Substitutions in a nanobody against a Paenibacillus GyrI-like protein

The target is a GyrI-like domain-containing protein from Paenibacillus: MELYILENTRTNNFIDPDMYSKITGIWQNVQGRPEVANMVIYGVYHNYESNYKGDYDLSIATSSFNTAKKLTVSEQGYTIFKVDRSKENGVFEAWQHIWALEESGELDRTYTLDYEKYDVNGEIEIFIAVNRD

The starting nanobody, numbered sequentially rather than by an antibody scheme: QVQLQESGGGLVQAGGSLRLSCTASGRTDSIYSMGWFRQAPGKEREFVATVILINDDTDYADSVKGRFTISRDNAKNTVYLQMNSLKPEDTAVYYCAANAGPGALPEELKLYWGQGTQVTVSS

Backbone model:
Amino acid sequence: MELYILENTRTNNFIDPDMYSKITGIWQNVQGRPEVANMVIYGVYHNYESNYKGDYDLSIATSSFNTAKKLTVSEQGYTIFKVDRSKENGVFEAWQHIWALEESGELDRTYTLDYEKYDVNGEIEIFIAVNRD
Amino acid sequence: QVQLQESGGGLVQAGGSLRLSCTASGRTDSIYSMGWFRQAPGKEREFVATVILINDDTDYADSVKGRFTISRDNAKNTVYLQMNSLKPEDTAVYYCAANAGPGALPEELKLYWGQGTQVTVSS
């Protein structure tokens, strides 16, 4: 699958005082584009410094039209977590679950490229790259 | 909404110690880390220390390692910053921060700040 980058930022969930403004800023830029209103949008985590505690790139991307920068994403090697959108903090709860499984050794993440898929119907799925045994 | 209440700042001589505290109240169920940042006059806000709430892992800026210790009391939703061997360059406004809602979705993402507490280290 090829994803085309619309916006990109680099941040850290724990130590970057500008994390909130960076992430909300790239989303505001995408949301200001009328062409994306009816498209599947991807939030792509890549170029990890280390694990979930380190620096990473967040790209907002589309598969619906080409841009100057693209990511090639495998169709295999993912564990998929469906987000409960009936909950106010559904995406957060999914990430906490992912981090908890990782900490317990039940999820063996590769930290190559992970993504959130935002479907046009409002469904959200988180794709976590994992080692195969 | 999350409210952060800081205390413990003040004036201290070089080599002295202070202990800052920060208590979170309100809707705290989405907070994944709490920590401290500081801003000296004319400088950008910089990271000092953080604790990750799921496993109590901590991290520190290089400039404070070995001198500052972050800890927490889960029963009180409170984090502490023990500041030892204080130097004049530690003079700053210290801000408590709470990070909530990891992930790309902006409506869940929050970064809460306290009002700040002044720490002044005299030579």
């Amino acid at each position: 699958m090829e994803l085309y980058i619309l916006e990109n930022t680099r941040t850290n969930n724990f130590i970057d005082p500008d994390m909130y403004s960076k992430i909300t800023g790239i989303w505001q830029n995408v949301q200001g584009r009328p062409e994306v209103a009816n498209m599947v949008i991807y939030g792509v985590y890549h170029n990890y410094e280390s694990n979930y505690k380190g620096d990473y790139d967040l790209s907002i991307a589309t598969s619906s039209f080409n841009t100057a920068k693209k990511l090639t994403v495998s169709e295999q090697g993912y564990t998929i977590f469906k987000v409960d959108r009936s909950k106010e903090n559904g995406v957060f709860e999914a990430w906490q679950h992912i981090w908890a499984l990782e900490e317990s050794g039940e999820l063996d993440r590769t930290y190559t490229l992970d993504y959130e898929k935002y479907d046009v119907n409002g469904e959200i799925e988180i794709f976590i790259a994992v080692n195969r045994d | 909404q999350v409210q952060l209440q800081e205390s413990g700042g003040g004036l201290v001589q070089a080599g002295g110690s202070l202990r800052l505290s920060c208590t979170a109240s309100g809707r705290t169920d989405s907070i994944y880390s709490m920590g401290w940042f500081r801003q000296a006059p004319g400088k950008e806000r910089e990271f000092v220390a953080t604790v990750i709430l799921i496993n109590d892992d901590t991290d520190y800026a290089d400039s404070v390692k070995g001198r500052f210790t972050i800890s927490r009391d889960n029963a009180k939703n409170t984090v502490y910053l023990q500041m030892n061997s204080l130097k004049p360059e530690d003079t700053a406004v210290y801000y408590c921060a709470a990070n909530a809602g990891p992930g790309a979705l902006p409506e869940e993402l929050k970064l809460y700040w306290g009002q700040g507490t002044q720490v002044t280290v005299s030579s």

All structures and binding effects here are computed, not measured.

The first mutant is Y32->K/P106->V. In the binder's CDR1, Y32 hydrogen bonds to the backbone of target N13 and lies against N13, F14, F92 and W99, while P106 in CDR3 meets target W27. This variant is predicted to be a much weaker binder and is dropped. It yields no reliable pose, though a charge among aromatic rings is plausibly costly.

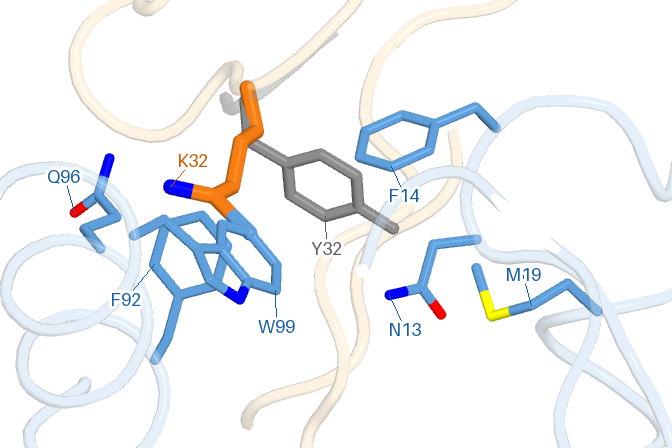
Y32->K near target N13, F14, F92 and W99, with the old side chain gray, the new one orange and target residues blue. In every panel, a dashed line is a polar contact in that particular model; the description keeps to bonds found in a majority of the models.

In S33->T/N99->Q, binder S33 originally rests on target F14, and N99 in CDR3 grazes N13, F14 and M19. When the pair is modeled, the complex is strongly destabilized. No dependable structure emerges, so crowding by the larger side chains is only a guess.

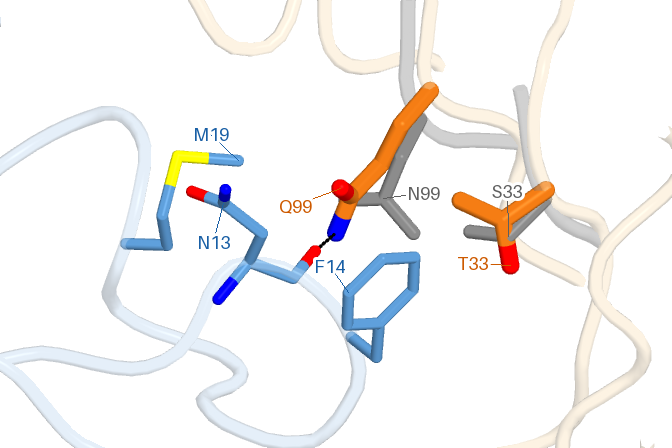
S33->T/N99->Q beside target N13, F14 and M19.

Next, CDR3 receives G103->N/L109->G. G103 skims target Y45, V91, W95 and E116, and L109 sits against M19, Y20 and I23. The predicted outcome is a steep decline. N103 reaches target V91, but G109 only brushes Y20. Stripping a leucine from that hydrophobic helix probably contributes.

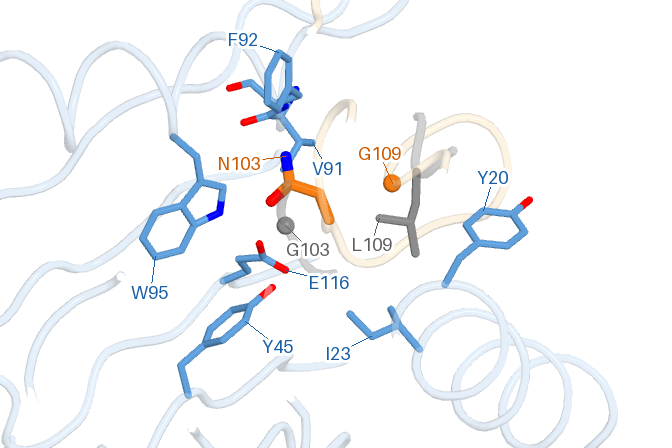
G103->N/L109->G with target Y20, I23 and V91.

A104->F/L111->R replaces an alanine that touches target W27 and hydrogen bonds through its backbone to W27, Y45 and E116, plus a leucine lying on Y20. The computed effect is highly unfavorable, so the starting design stays. There is no trustworthy pose, but phenylalanine may not fit where the loop approaches so closely.

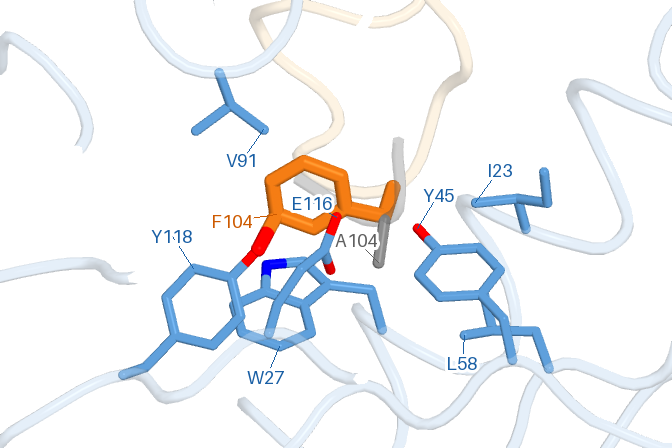
A104->F among target W27, Y45 and E116.

P102->L changes a CDR3 proline resting on target F92 and W99. After this substitution, the binder shows a predicted gain in affinity and becomes the best design so far. Leucine keeps both contacts and adds target W95, probably filling the aromatic patch more fully, although binder E108 loses its hydrogen bond to the target V91 backbone.

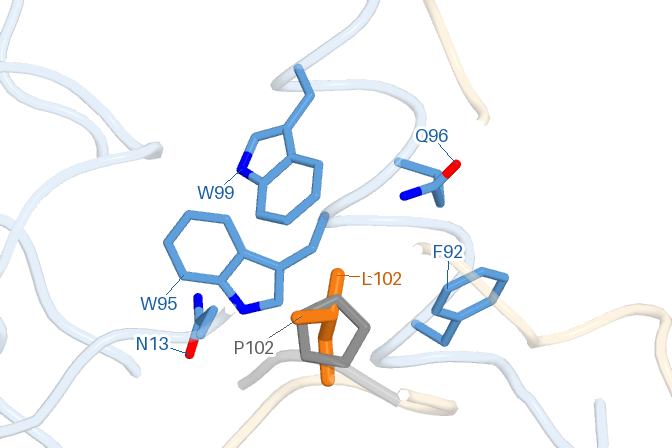
P102->L against target F92, W95 and W99.

On that background comes D59->E/G103->R. D59 in CDR2 only grazes target I15, and G103 lightly touches I23, Y45, V91, W95 and E116. The variant is expected to bind far more weakly. E59 forms a salt bridge with target K53, but R103 merely brushes E88 and N89, and binder L102 loses target W99. Arginine may be too large for the glycine's place, displacing the loop.

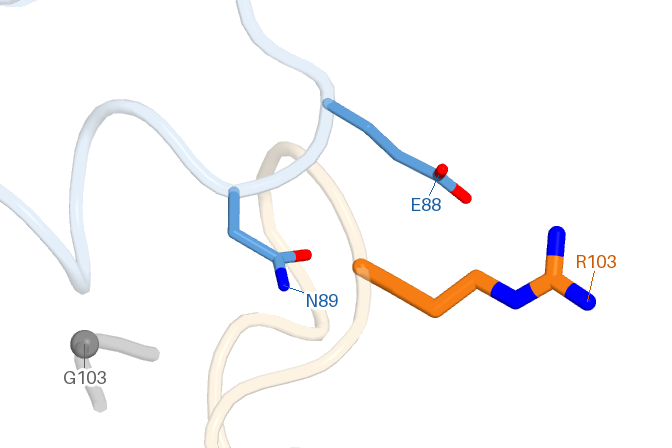
G103->R near target E88 and N89, with the old binder laid onto the new pose.

N99->V/E108->Y alters the asparagine skimming target N13, F14 and M19, and a CDR3 glutamate lying against V91. Modeling these substitutions destabilizes the complex. V99 meets target M19, and Y108 covers V91, Y118 and I124, but binder Y32 loses its hydrogen bond to target N13. The added nonpolar contact apparently cannot replace what the polar residues provide.

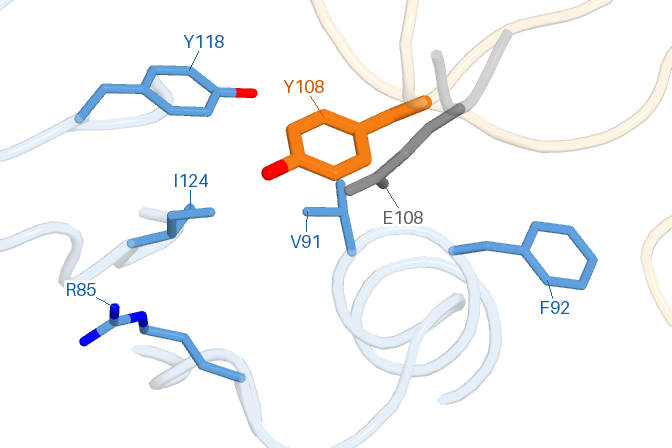
E108->Y with target V91, Y118 and I124.

The next change is S30->T/L111->R, where S30 in CDR1 contacts target F92 and L111 contacts Y20. The outcome is a predicted improvement, and both substitutions are kept. T30 adds target N89, while R111 stays on Y20 and hydrogen bonds to the backbones of D16 and P17. Arginine seems suited here, with a nonpolar stem for the ring and a tip for carbonyls, though either substitution could drive the gain. This also points to A104->F as the likelier problem earlier.

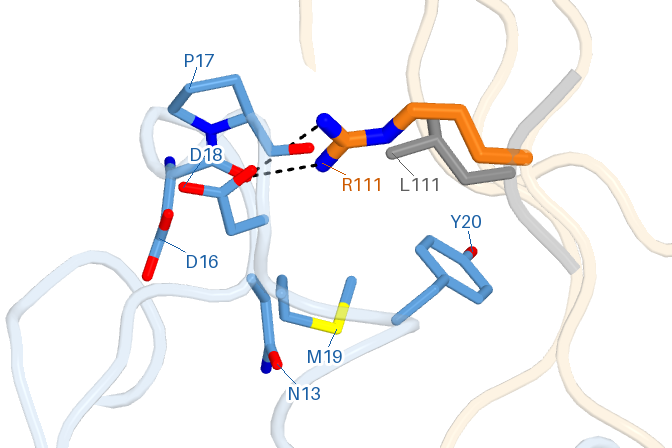
L111->R beside target D16, P17 and Y20.

N99->D/G101->D puts acids in CDR3, where N99 now leans on target Y20 and G101 skims Y20 and F92. The calculated effect on binding is strongly unfavorable. Neither aspartate makes more than glancing contact, and binder T30 and Y32 lose target N89 and N13, respectively. Unpaired charges beside a largely hydrophobic surface are a likely cause.

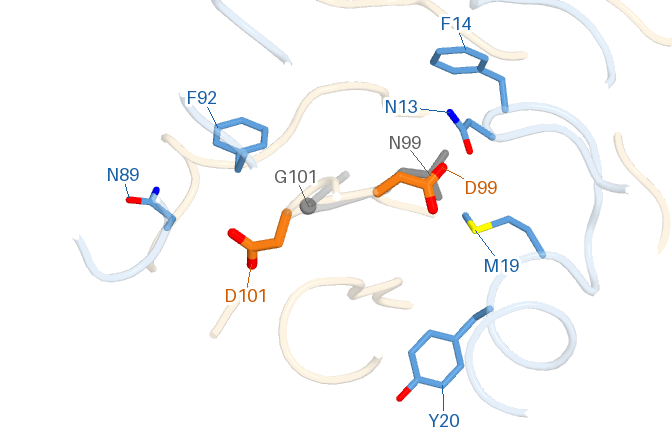
N99->D/G101->D near target N13, M19, Y20, N89 and F92.

Y32->S alone removes the tyrosine spanning target N13, F14, F92 and W99. Afterward, the binder shows a large loss in predicted affinity against the best design so far. Serine retains only F92, which suggests that the ring and its far-reaching hydroxyl are needed to bridge the target's N13 loop and aromatic helix.

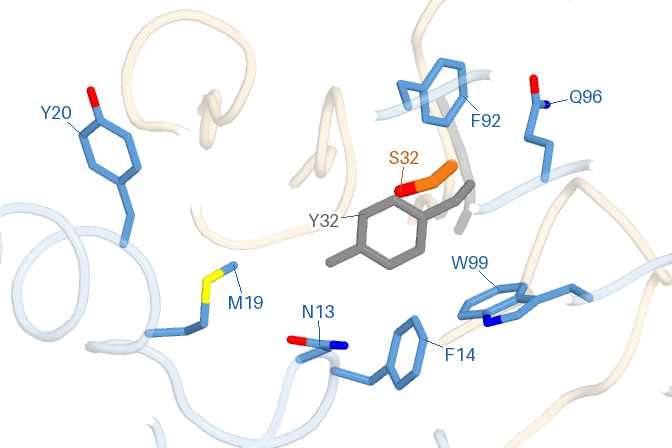
Y32->S among target N13, F14, F92 and W99.

D57->E/G101->V lengthens a CDR2 aspartate salt-bridged to target K53 and enlarges the glycine near Y20 and F92. This variant is computed to be a far weaker binder. Its pose is too uncertain to show why, though a misaligned salt bridge or a strained CDR3 is possible.

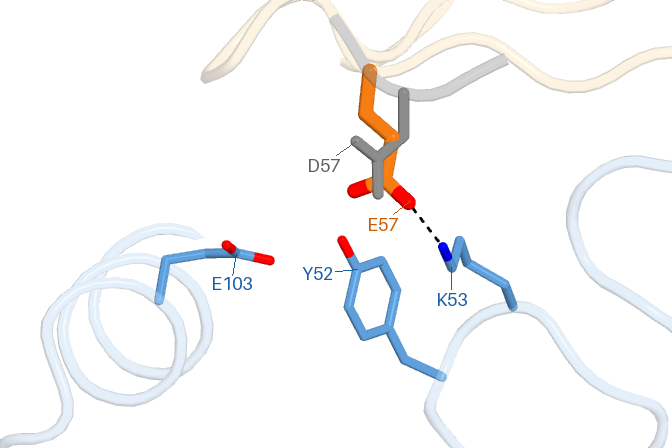
D57->E near target Y52, K53 and E103.

In D59->K/P106->G, the old aspartate hardly reaches target I15, and the proline lies on T24 and W27. When this mutant is modeled, the complex is stabilized, and both substitutions carry forward. K59 rests on target I15 and hydrogen bonds to the K53 backbone. G106 makes little contact, but binder E107 now hydrogen bonds to target W27, and binder A104 trades W27 for G43 and Y45. Glycine may let the loop settle differently, although its share cannot be separated from the lysine's.

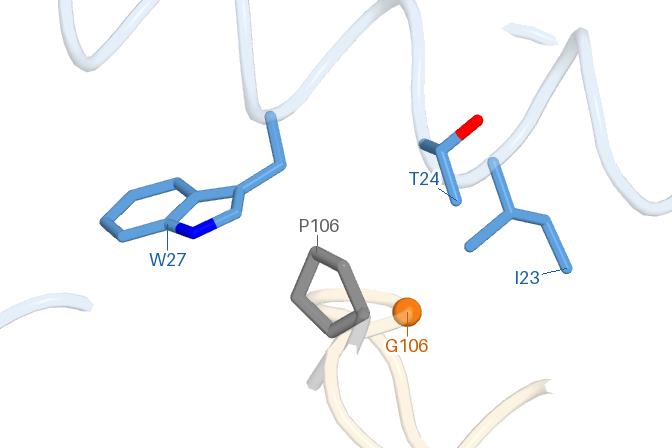
P106->G beside target I23, T24 and W27.

The binder next takes G101->L/L109->M, with G101 previously just reaching target F92 and L109 sitting on Y20 and I23. The result is a sharp decline in predicted binding. L101 presses on target F92 and M109 shifts to N13 and M19, while binder Y32 loses F92 and its hydrogen bond to N13. The new side chains may be crowding the tyrosine out.

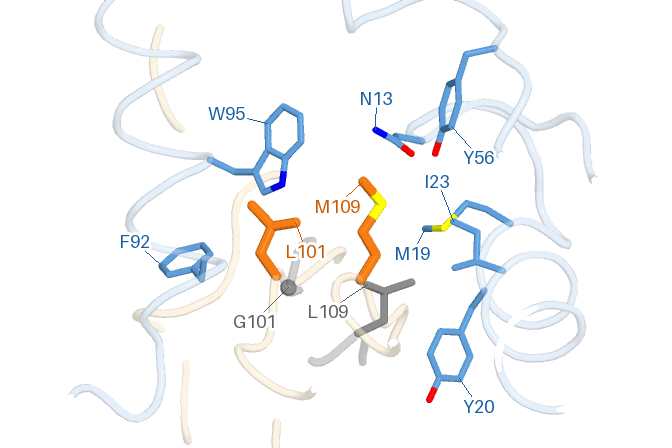
G101->L/L109->M with target N13, M19, Y20, I23 and F92.

I31->V/L105->F changes a CDR1 isoleucine grazing target F92 and a CDR3 leucine against W27 and Y118. The modeled effect is very unfavorable. V31 has no lasting contact and F105 keeps the leucine's partners, but binder A104 no longer sits against target Y45, and binder E107 loses its bond to W27. The bulkier ring may unseat its neighbors.

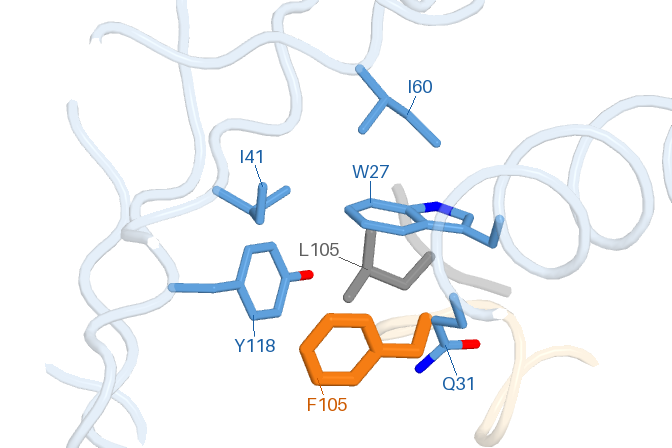
L105->F near target W27 and Y118.

Y32->T/L109->I replaces the tyrosine on target N13, F14, F92 and W99, and the leucine on Y20 and I23. With these substitutions, expected affinity falls far below that of the best design so far. T32 holds only target F92, and I109 trades Y20 for M19. The resemblance to Y32->S suggests that the missing tyrosine explains much of the loss.

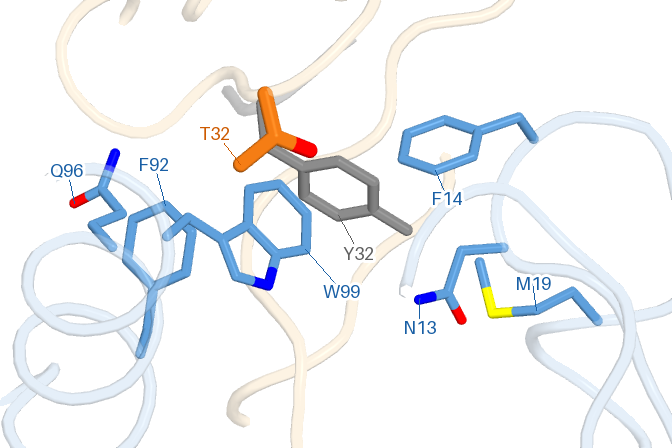
Y32->T among target N13, F14, F92 and W99.

The best design overall, predicted to bind far better than the start, carries S30->T/D59->K/P102->L/P106->G/L111->R: QVQLQESGGGLVQAGGSLRLSCTASGRTDTIYSMGWFRQAPGKEREFVATVILINDDTKYADSVKGRFTISRDNAKNTVYLQMNSLKPEDTAVYYCAANAGLGALGEELKRYWGQGTQVTVSS

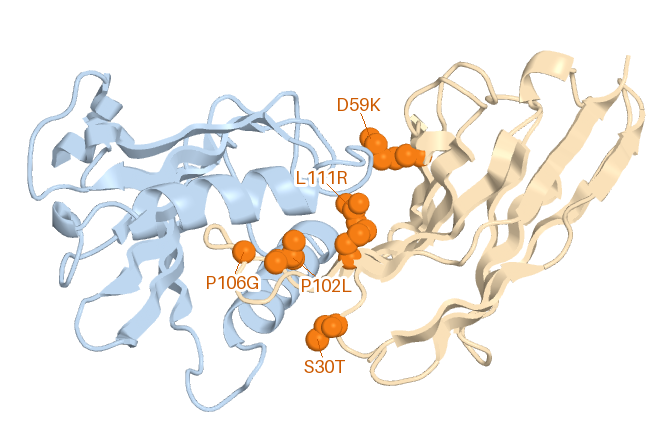
The final complex, with the target pale blue, the binder pale orange and the substituted side chains as orange spheres.

The predictions favor hydrophobic cover for target F92, W95 and W99, supplied by binder Y32, I54 and L102, with the tyrosine also bonding to the target N13 backbone. Y32 and L102 have the clearest support, since their positions are tested alone. The favored CDR3 also keeps a small A104 near target Y45 and E116, a flexible G106, L105 on target W27 and Y118, and L109 on target Y20 and I23.

Around that core, the models favor charged side chains with definite partners. Binder R27 and D57 pair with target E88 and K53, while binder K59, E108 and R111 bond to the target backbone at K53, G90 to F92, and D16 and P17, respectively. The predictions argue against shrinking binder Y32 and, less certainly because the evidence comes from paired substitutions, against replacing N99 or L109 or enlarging G101, G103, A104 or L105.